# Side-chain replacements in a nanobody against an Acidobacteriota protein

The target was a cytoplasmic protein from an Acidobacteriota bacterium, or possibly one domain of it. The site lay mostly on β-strands, where hydrophobic and charged side chains sit beside exposed backbone. All structures and binding outcomes described here were predicted by computation, and none was measured.

Target sequence: MAADPVEVDPKHYVVEFENDRVRVLRVKFGPHEKSVMHAHPEGISVSLTGRDMKFTLPNGRMRHLLGRAGDVVWYEAHEHLAENLSAQPYESIHIELKK

Starting nanobody: QVQLQESGGGLVQAGGSLRLSCAASGNTFRIYQMGWYRQAPGKERELVASIIRNGILDYADSVKGRFTISRDNAKNTVYLQMNSLKPEDTAVYYCAASLGGRSLFDITEGDPNAYWGQGTQVTVSS

Predicted structure:
């Protein structure tokens, strides 16, 4: 079973809004902080800050995700551990789509 | 249908630089992820660097600090600047593009939404 970030990592993932169609998370990582492994359905991420993040996937594959405040990214459904590689806080709004 | 054309490969001495280009043509409006992959003799094709329209970048550990991927969305062209080249970088370099919303997963040959170039040879002599 895929781990729900709000349940397993509430420090970094807090529900901002939820209805029958979406769940909107406020995502905050302090400098160099890591999440636990968790899963998201497909959705959209909107960065509020610059982004210098590392995602580690279940098979050990790593993705280095650089971006700027205001970047909008579509994510396929995935499981990952996220790490803020920056000395600056990271914040984003993540919109999970419901079926 | 999308067509990809690589250019810029060649022979260079160790420590040198090359800049690869990959121009996309055809029905390019839905291209989201583009990337460079390479295949050395006797080895599997591996990711070198990838980029999406919104500036996500990914690099193989072996090229970090030496290679830079960039993209000109208006020209539907992706570039790979390769500096401090080593003999281990010798390979055929392939440009790849994927239609649709794929940000985290590599482009594969069997993906029906994926398009590949013919490859350009990069040879680094010691």
């Amino acid at each position: 079973m895929a781990a729900d970030p709000v349940e397993v990592d509430p420090k970094h993932y807090v529900v901002e809004f939820e209805n029958d169609r979406v769940r909107v998370l406020r995502v905050k990582f302090g400098p160099h902080e890591k999440s636990v492994m968790h899963a998201h359905p497909e959705g959209i991420s909107v960065s509020l800050t610059g982004r210098d993040m590392k995602f580690t996937l279940p098979n050990g594959r790593m993705r280095h995700l650089l971006g700027r405040a205001g970047d909008v990214v579509w994510y396929e459904a995935h499981e990952h551990l996220a790490e803020n590689l920056s000395a600056q806080p990271y914040e984003s709004i993540h919109i999970e789509l419901k079926k | 249908q999308v067509q990809l054309q690589e250019s810029g490969g060649g022979l260079v001495q160790a420590g040198g630089s090359l800049r690869l280009s990959c121009a996309a043509s055809g029905n390019t409006f839905r291209i989201y992820q583009m990337g460079w992959y390479r295949q050395a003799p006797g080895k599997e094709r591996e990711l070198v660097a990838s980029i999406i329209r919104n500036g996500i970048l990914d690099y193989a550990d072996s090229v970090k600090g030496r290679f830079t991927i960039s993209r000109d969305n208006a020209k539907n062209t992706v570039y790979l600047q390769m500096n401090s080249l080593k003999p281990e970088d010798t390979a055929v370099y392939y440009c790849a593009a994927s239609l649709g919303g794929r940000s985290l997963f590599d482009i594969t040959e069997g993906d029906p939404n994926a398009y590949w170039g013919q490859g350009t040879q990069v040879t680094v002599s010691s």

Residues are numbered sequentially along each chain, without an antibody numbering scheme. At the start, the binder's CDR2 loop lay against target Arg61, Arg63, Leu65 and Val73, while CDR3 hydrogen-bonded to Trp74 and Glu76 and reached Phe55 and Tyr75. Each variant changed the binder and was compared with the best design so far.

## Asp58Val

Asp58Val, in CDR2, strengthened the modelled interaction and was carried forward. The aspartate had formed salt bridges with target Arg61 and Arg63. Valine kept only the packing against Arg63, but binder Glu44 paired with Arg61 instead, and Asp106 already bridged to Arg63. A charge at position 58 was therefore probably dispensable, and valine suits both a strand and the aliphatic stem of arginine.

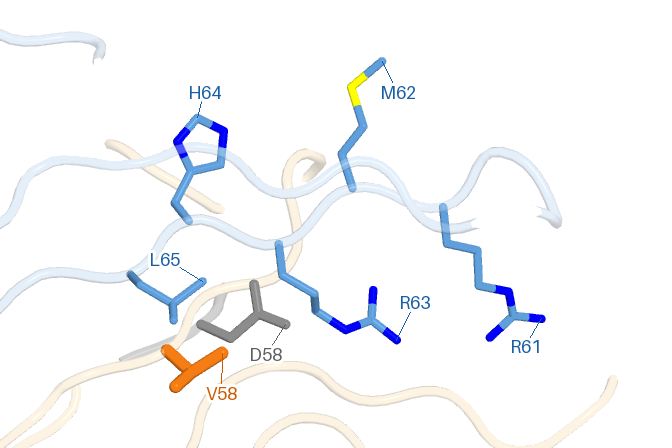
Asp58Val beside target Arg61, Arg63 and Leu65, with the old side chain gray, the new one orange and target residues blue. Here and below, any dashes link polar atoms that lie close in one sampled model; the text follows the consensus of the predictions, so the two can differ.

## Tyr59Leu

With Tyr59Leu in CDR2, the modelled interaction became weaker. Both residues paired their backbone with that of target His64 and packed against Leu66, so the contacts did not explain the loss.

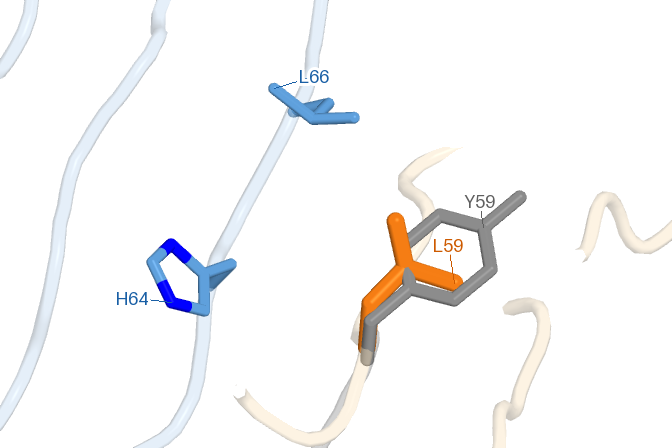
Tyr59Leu with target His64 and Leu66.

## Tyr59Phe/Gly101Ala/Ser103Glu

This combination made the modelled interaction far weaker, and no reliable binding arrangement emerged. In CDR3, Gly101 and Ser103 had made backbone hydrogen bonds to target Trp74 and Glu76, respectively. A glutamate next to Glu76 may have been repelled, although the replacements could not be separated.

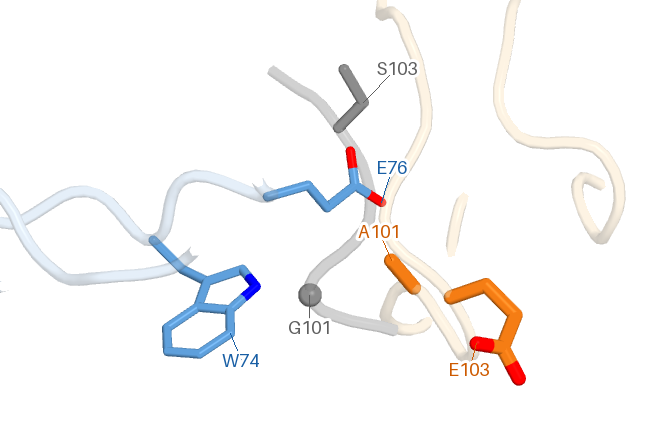
Ser103Glu and Gly101Ala overlaid on the earlier pose, near target Trp74 and Glu76.

## Leu104Phe

Leu104Phe left the modelled interaction essentially unchanged and was not kept. The ring preserved this CDR3 position's packing against target Leu65, Val73 and Tyr75 and also reached Phe55. The hydrophobic patch apparently accepted extra bulk without rewarding it.

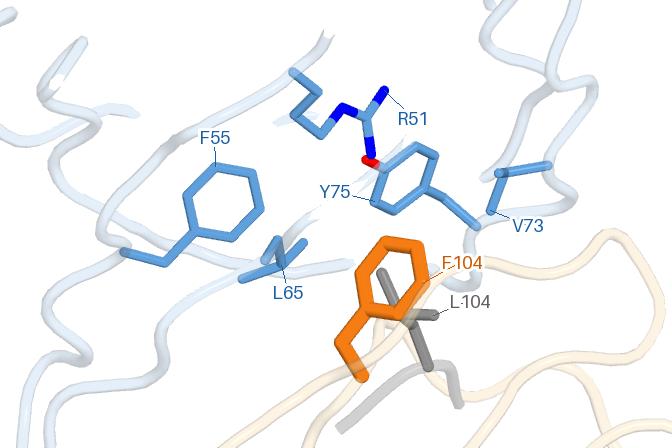
Leu104Phe among target Phe55, Leu65, Val73 and Tyr75.

## Tyr32Leu/Val58Ala/Asp106Glu

The modelled interaction weakened with these replacements. Leucine in CDR1 lost the tyrosine's hydrogen bond to the backbone of target Trp74, and alanine no longer packed against Arg63. Binder Ile56 also left target Asp71 and Val73. Glu106 retained the salt bridge to Arg63, making the smaller side chains the likelier causes.

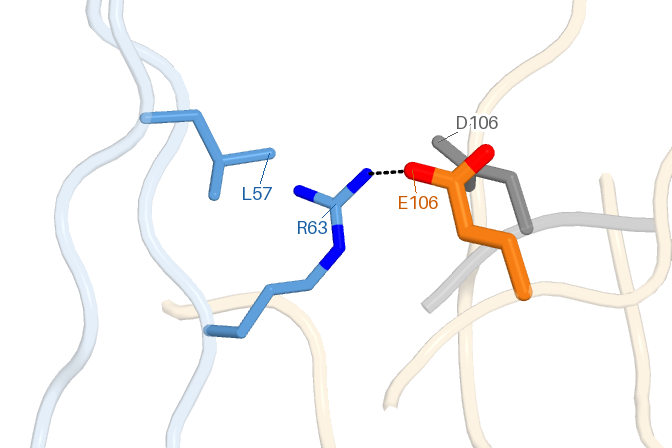
Asp106Glu near target Leu57 and Arg63.

## Tyr59Leu/Arg102Lys/Ser103Lys

Combining these replacements gave a weaker modelled interaction. Lys102 did not reproduce the arginine's salt bridge to target Glu76, Lys103 only grazed that residue, and Leu59 lost contact with Leu66. Positive charge nearby evidently did not guarantee an ion pair, though Tyr59Leu alone had already been unfavorable.

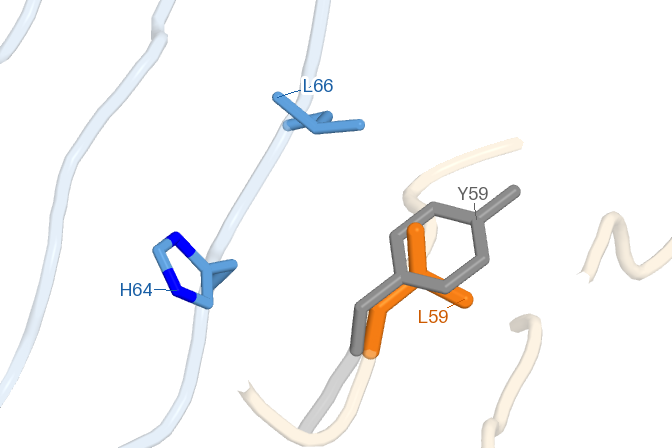
Tyr59Leu beside target His64 and Leu66.

## Asn54Gln

Asn54Gln, in CDR2, made no appreciable difference to the modelled interaction and was set aside. The longer amide gave up a hydrogen bond to the backbone of target Val72, suggesting that this bond contributed little.

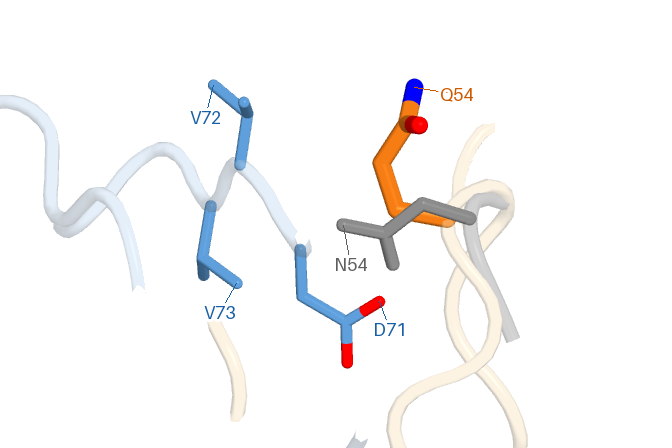
Asn54Gln near target Asp71, Val72 and Val73.

## Gln33Asn/Val58Asp

The modelled interaction became much weaker with this pair, and the binder could not be placed with confidence. Val58 had packed against target Arg63, whereas Gln33 in CDR1 had no consistent target contact. Since Asp58 had bound in the starting model, the shorter side chain at position 33 may have contributed indirectly.

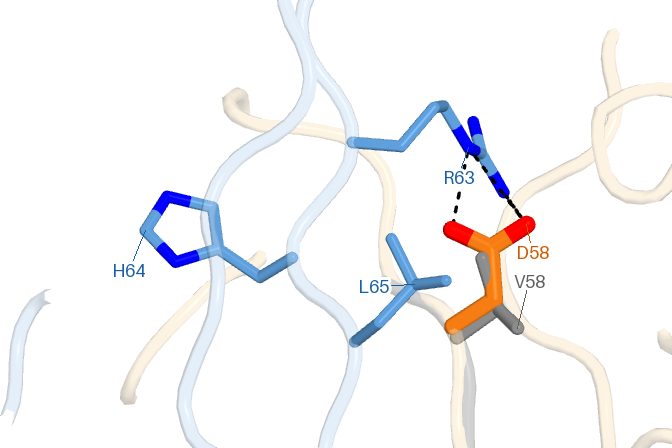
Val58Asp with target Arg63, His64 and Leu65.

## Arg30Ser/Phe105Gly

Arg30Ser/Phe105Gly weakened the modelled interaction. Position 30 in CDR1 had no lasting target contact in either form, but Phe105 in CDR3 had lain against target Phe55, Arg63, Leu65, Tyr75 and His78. Glycine offered only a backbone hydrogen bond to Glu76, and the binder shifted. Removing the ring probably cost the loop a hydrophobic anchor.

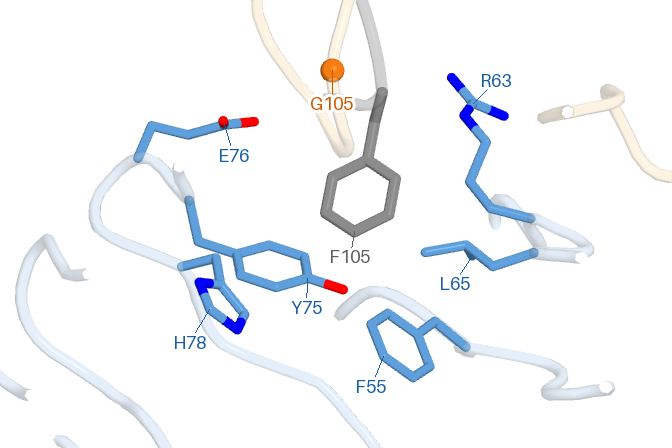
Phe105Gly among target Phe55, Arg63, Leu65, Tyr75, Glu76 and His78.

## Asn54Gly/Leu57Ile

A weaker modelled interaction followed these CDR2 replacements. Ile57 preserved the backbone pairing with target Leu66, while Gly54 lost the hydrogen bond to Val72, and CDR3 contacts rearranged. Because glutamine had lost the same bond harmlessly, glycine's flexibility was a possible cause.

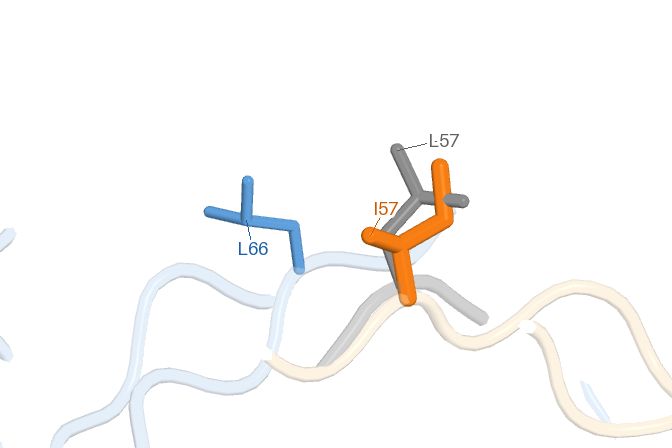
Leu57Ile against target Leu66.

## Ile56Gln/Tyr59Asp/Ser103His

These replacements left the modelled interaction weaker. In CDR2, Gln56 gained a hydrogen bond to target Arg51 but stopped packing against Asp71, and Asp59 lost the packing against Leu66. His103 sat only loosely by Trp74 and Glu76. Framework residues Asp61 and Lys64 also lost their contacts with target His64 and Asp52, respectively. The new polar bond apparently could not offset these losses.

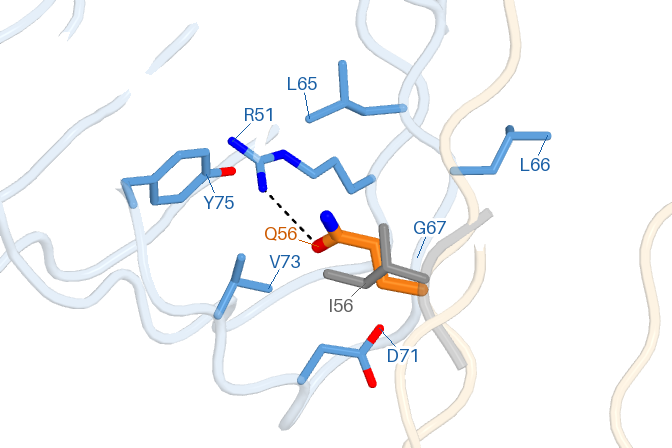
Ile56Gln near target Arg51, Leu65, Asp71 and Val73.

## Tyr32Leu/Tyr59Phe/Ser103Arg

Here the modelled interaction grew weaker. Phe59 kept the tyrosine's contacts, and Arg103 added a salt bridge to target Glu76. Leu32 again lost the hydrogen bond to Trp74, which may have mattered, but no variant tested that replacement alone.

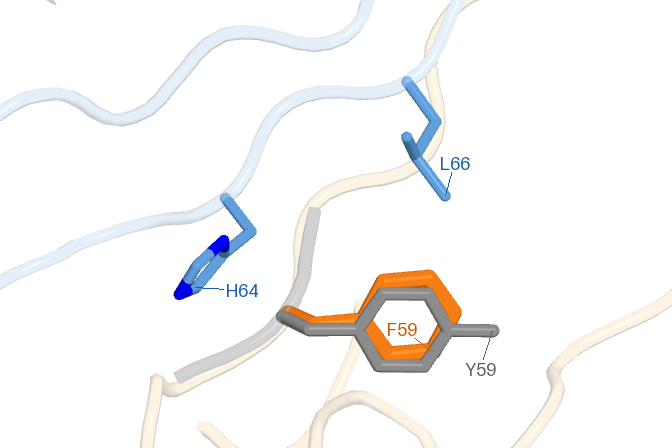
Tyr59Phe with target His64 and Leu66.

## Asn54Thr/Arg102Gln

The modelled interaction stayed about the same with this pair, which was not adopted. Threonine maintained the hydrogen bond to the backbone of target Val72, while Gln102 gave up the salt bridge to Glu76. That ion pair thus seemed inessential.

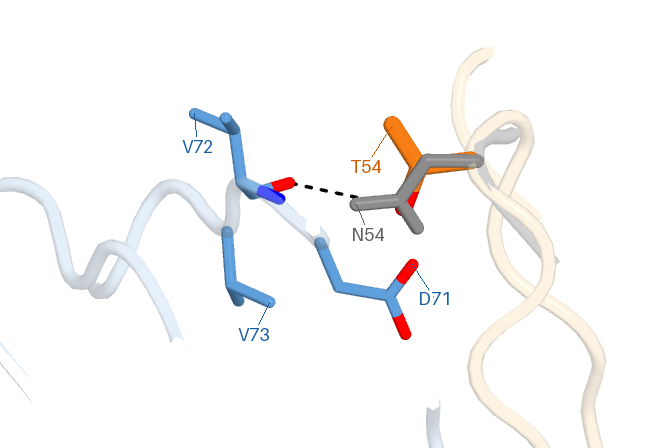
Asn54Thr beside target Asp71, Val72 and Val73.

## Leu57Ile/Tyr59Leu

Together, these replacements strengthened the modelled interaction and, with Val58 retained, gave the best design so far. Backbone pairing with target His64 and Leu66 persisted, while packing against Leu66 passed from position 59 to Ile57. The bonds from binder Tyr32 to Trp74 and Glu44 to Arg61 disappeared. Each replacement had previously featured in a weaker variant, so the benefit appeared to depend on context, perhaps on how these neighbors fitted around Leu66.

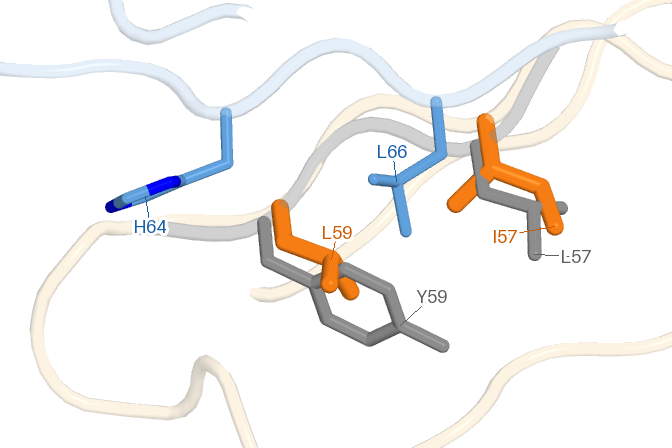
Leu57Ile and Tyr59Leu against target His64 and Leu66.

## Phe29Ser/Ser103Ile/Leu104Asn

This variant had a weaker modelled interaction. Ile103 exchanged a hydrogen bond to target Glu76 for packing against Val73 and Tyr75, the residues that polar Asn104 no longer reached. Position 29 in CDR1 had no stable target contact before or after. Losing Leu104 was a plausible cause, although an effect of Ser29 on loop shape could not be excluded.

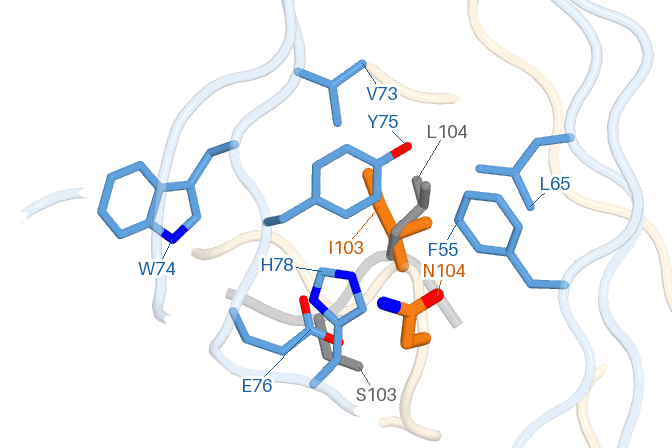
Leu104Asn and Ser103Ile near target Val73, Tyr75 and Glu76, with the old binder overlaid on the new pose.

## Ile56Phe/Gly101Gln/Ser103Ile

The modelled interaction became far stronger with this set, which was carried forward. Where Ile56 had packed against target Asp71 and Val73, phenylalanine also covered Arg51, Leu65, Leu66 and Gly67. Gln101 rested on Trp74, which glycine had hardly reached. Ile103 again packed against Val73 and Tyr75, this time with Leu104 present and extending to Phe55. Broader coverage of the strands probably explained the gain, but no single replacement could be credited.

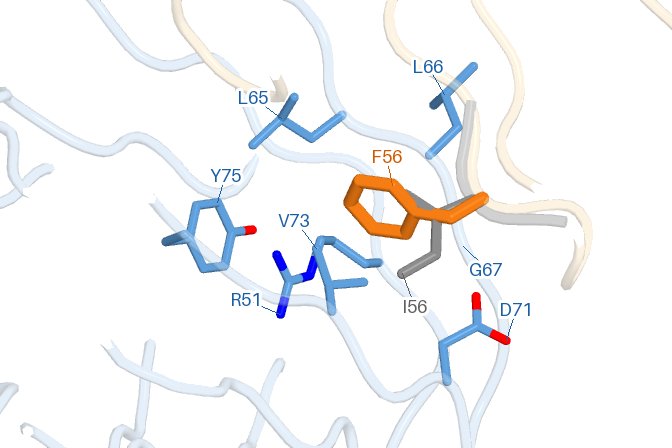
Ile56Phe among target Arg51, Leu65, Leu66, Gly67, Asp71 and Val73.

## Tyr32Phe/Val58Ala/Leu104Gln

These replacements made the modelled interaction far weaker. Gln104 abandoned the leucine's packing against target Phe55, Leu65, Tyr75 and His78, and Ala58 lost that of valine against Arg63 and Leu65. Binder Phe56 and Leu59 lost packing too. Tyr32 had been only marginally in contact, so the losses at positions 58 and 104 were the likelier explanation.

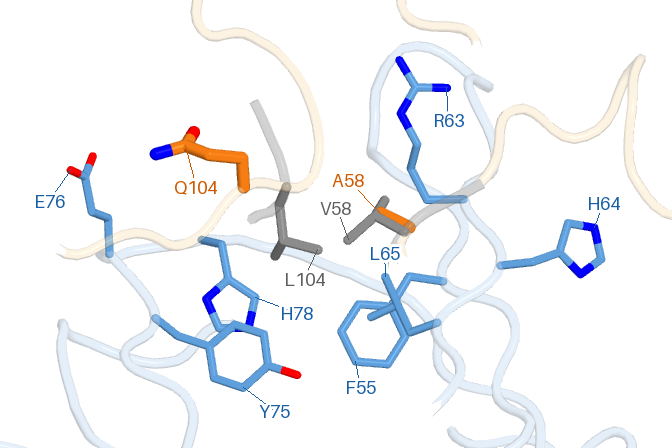
Leu104Gln and Val58Ala near target Phe55, Arg63, Leu65, Tyr75 and His78.

## The resulting design

The best design overall carried Ile56Phe/Leu57Ile/Asp58Val/Tyr59Leu/Gly101Gln/Ser103Ile. Its interface was confidently predicted, and its modelled interaction was far stronger than that of the starting nanobody.

Final nanobody: QVQLQESGGGLVQAGGSLRLSCAASGNTFRIYQMGWYRQAPGKERELVASIIRNGFIVLADSVKGRFTISRDNAKNTVYLQMNSLKPEDTAVYYCAASLGQRILFDITEGDPNAYWGQGTQVTVSS

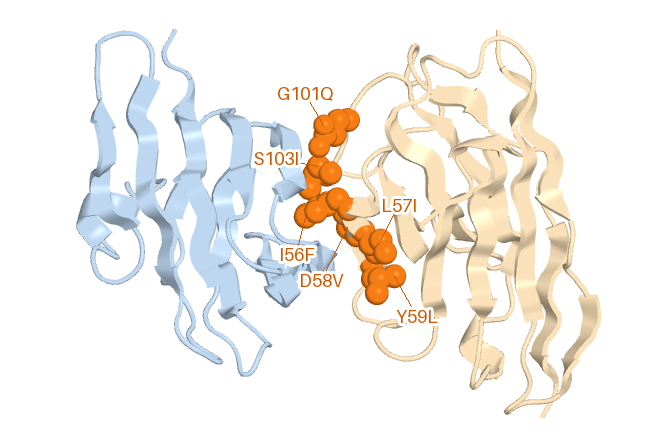
The whole complex, with the target pale blue, the binder pale orange and side chains that differ from the start as orange spheres.

## What the predictions favored

The predictions favored a CDR2 that paired its backbone with target His64 and Leu66 and presented hydrophobic side chains: an aromatic ring at position 56, β-branched residues at 57 and 58, and leucine at 59 when accompanied by Ile57. In CDR3, they favored a sizeable hydrophobic residue at 104, over target Phe55, Leu65 and Tyr75, and retention of Phe105. Gln101 on Trp74 and Ile103 on Val73 and Tyr75 were favored as a set with Phe56. Salt bridges from binder Asp106 to Arg63 and Lys64 to Asp52 remained, while position 54 tolerated glutamine or threonine.

The predictions argued against polar residues at 56 or 104, alanine at 58, glycine at 105 and charged residues at 103, although that evidence came from combined replacements. Overall, this target appeared to reward close packing along its strands more than additional hydrogen bonds or ion pairs.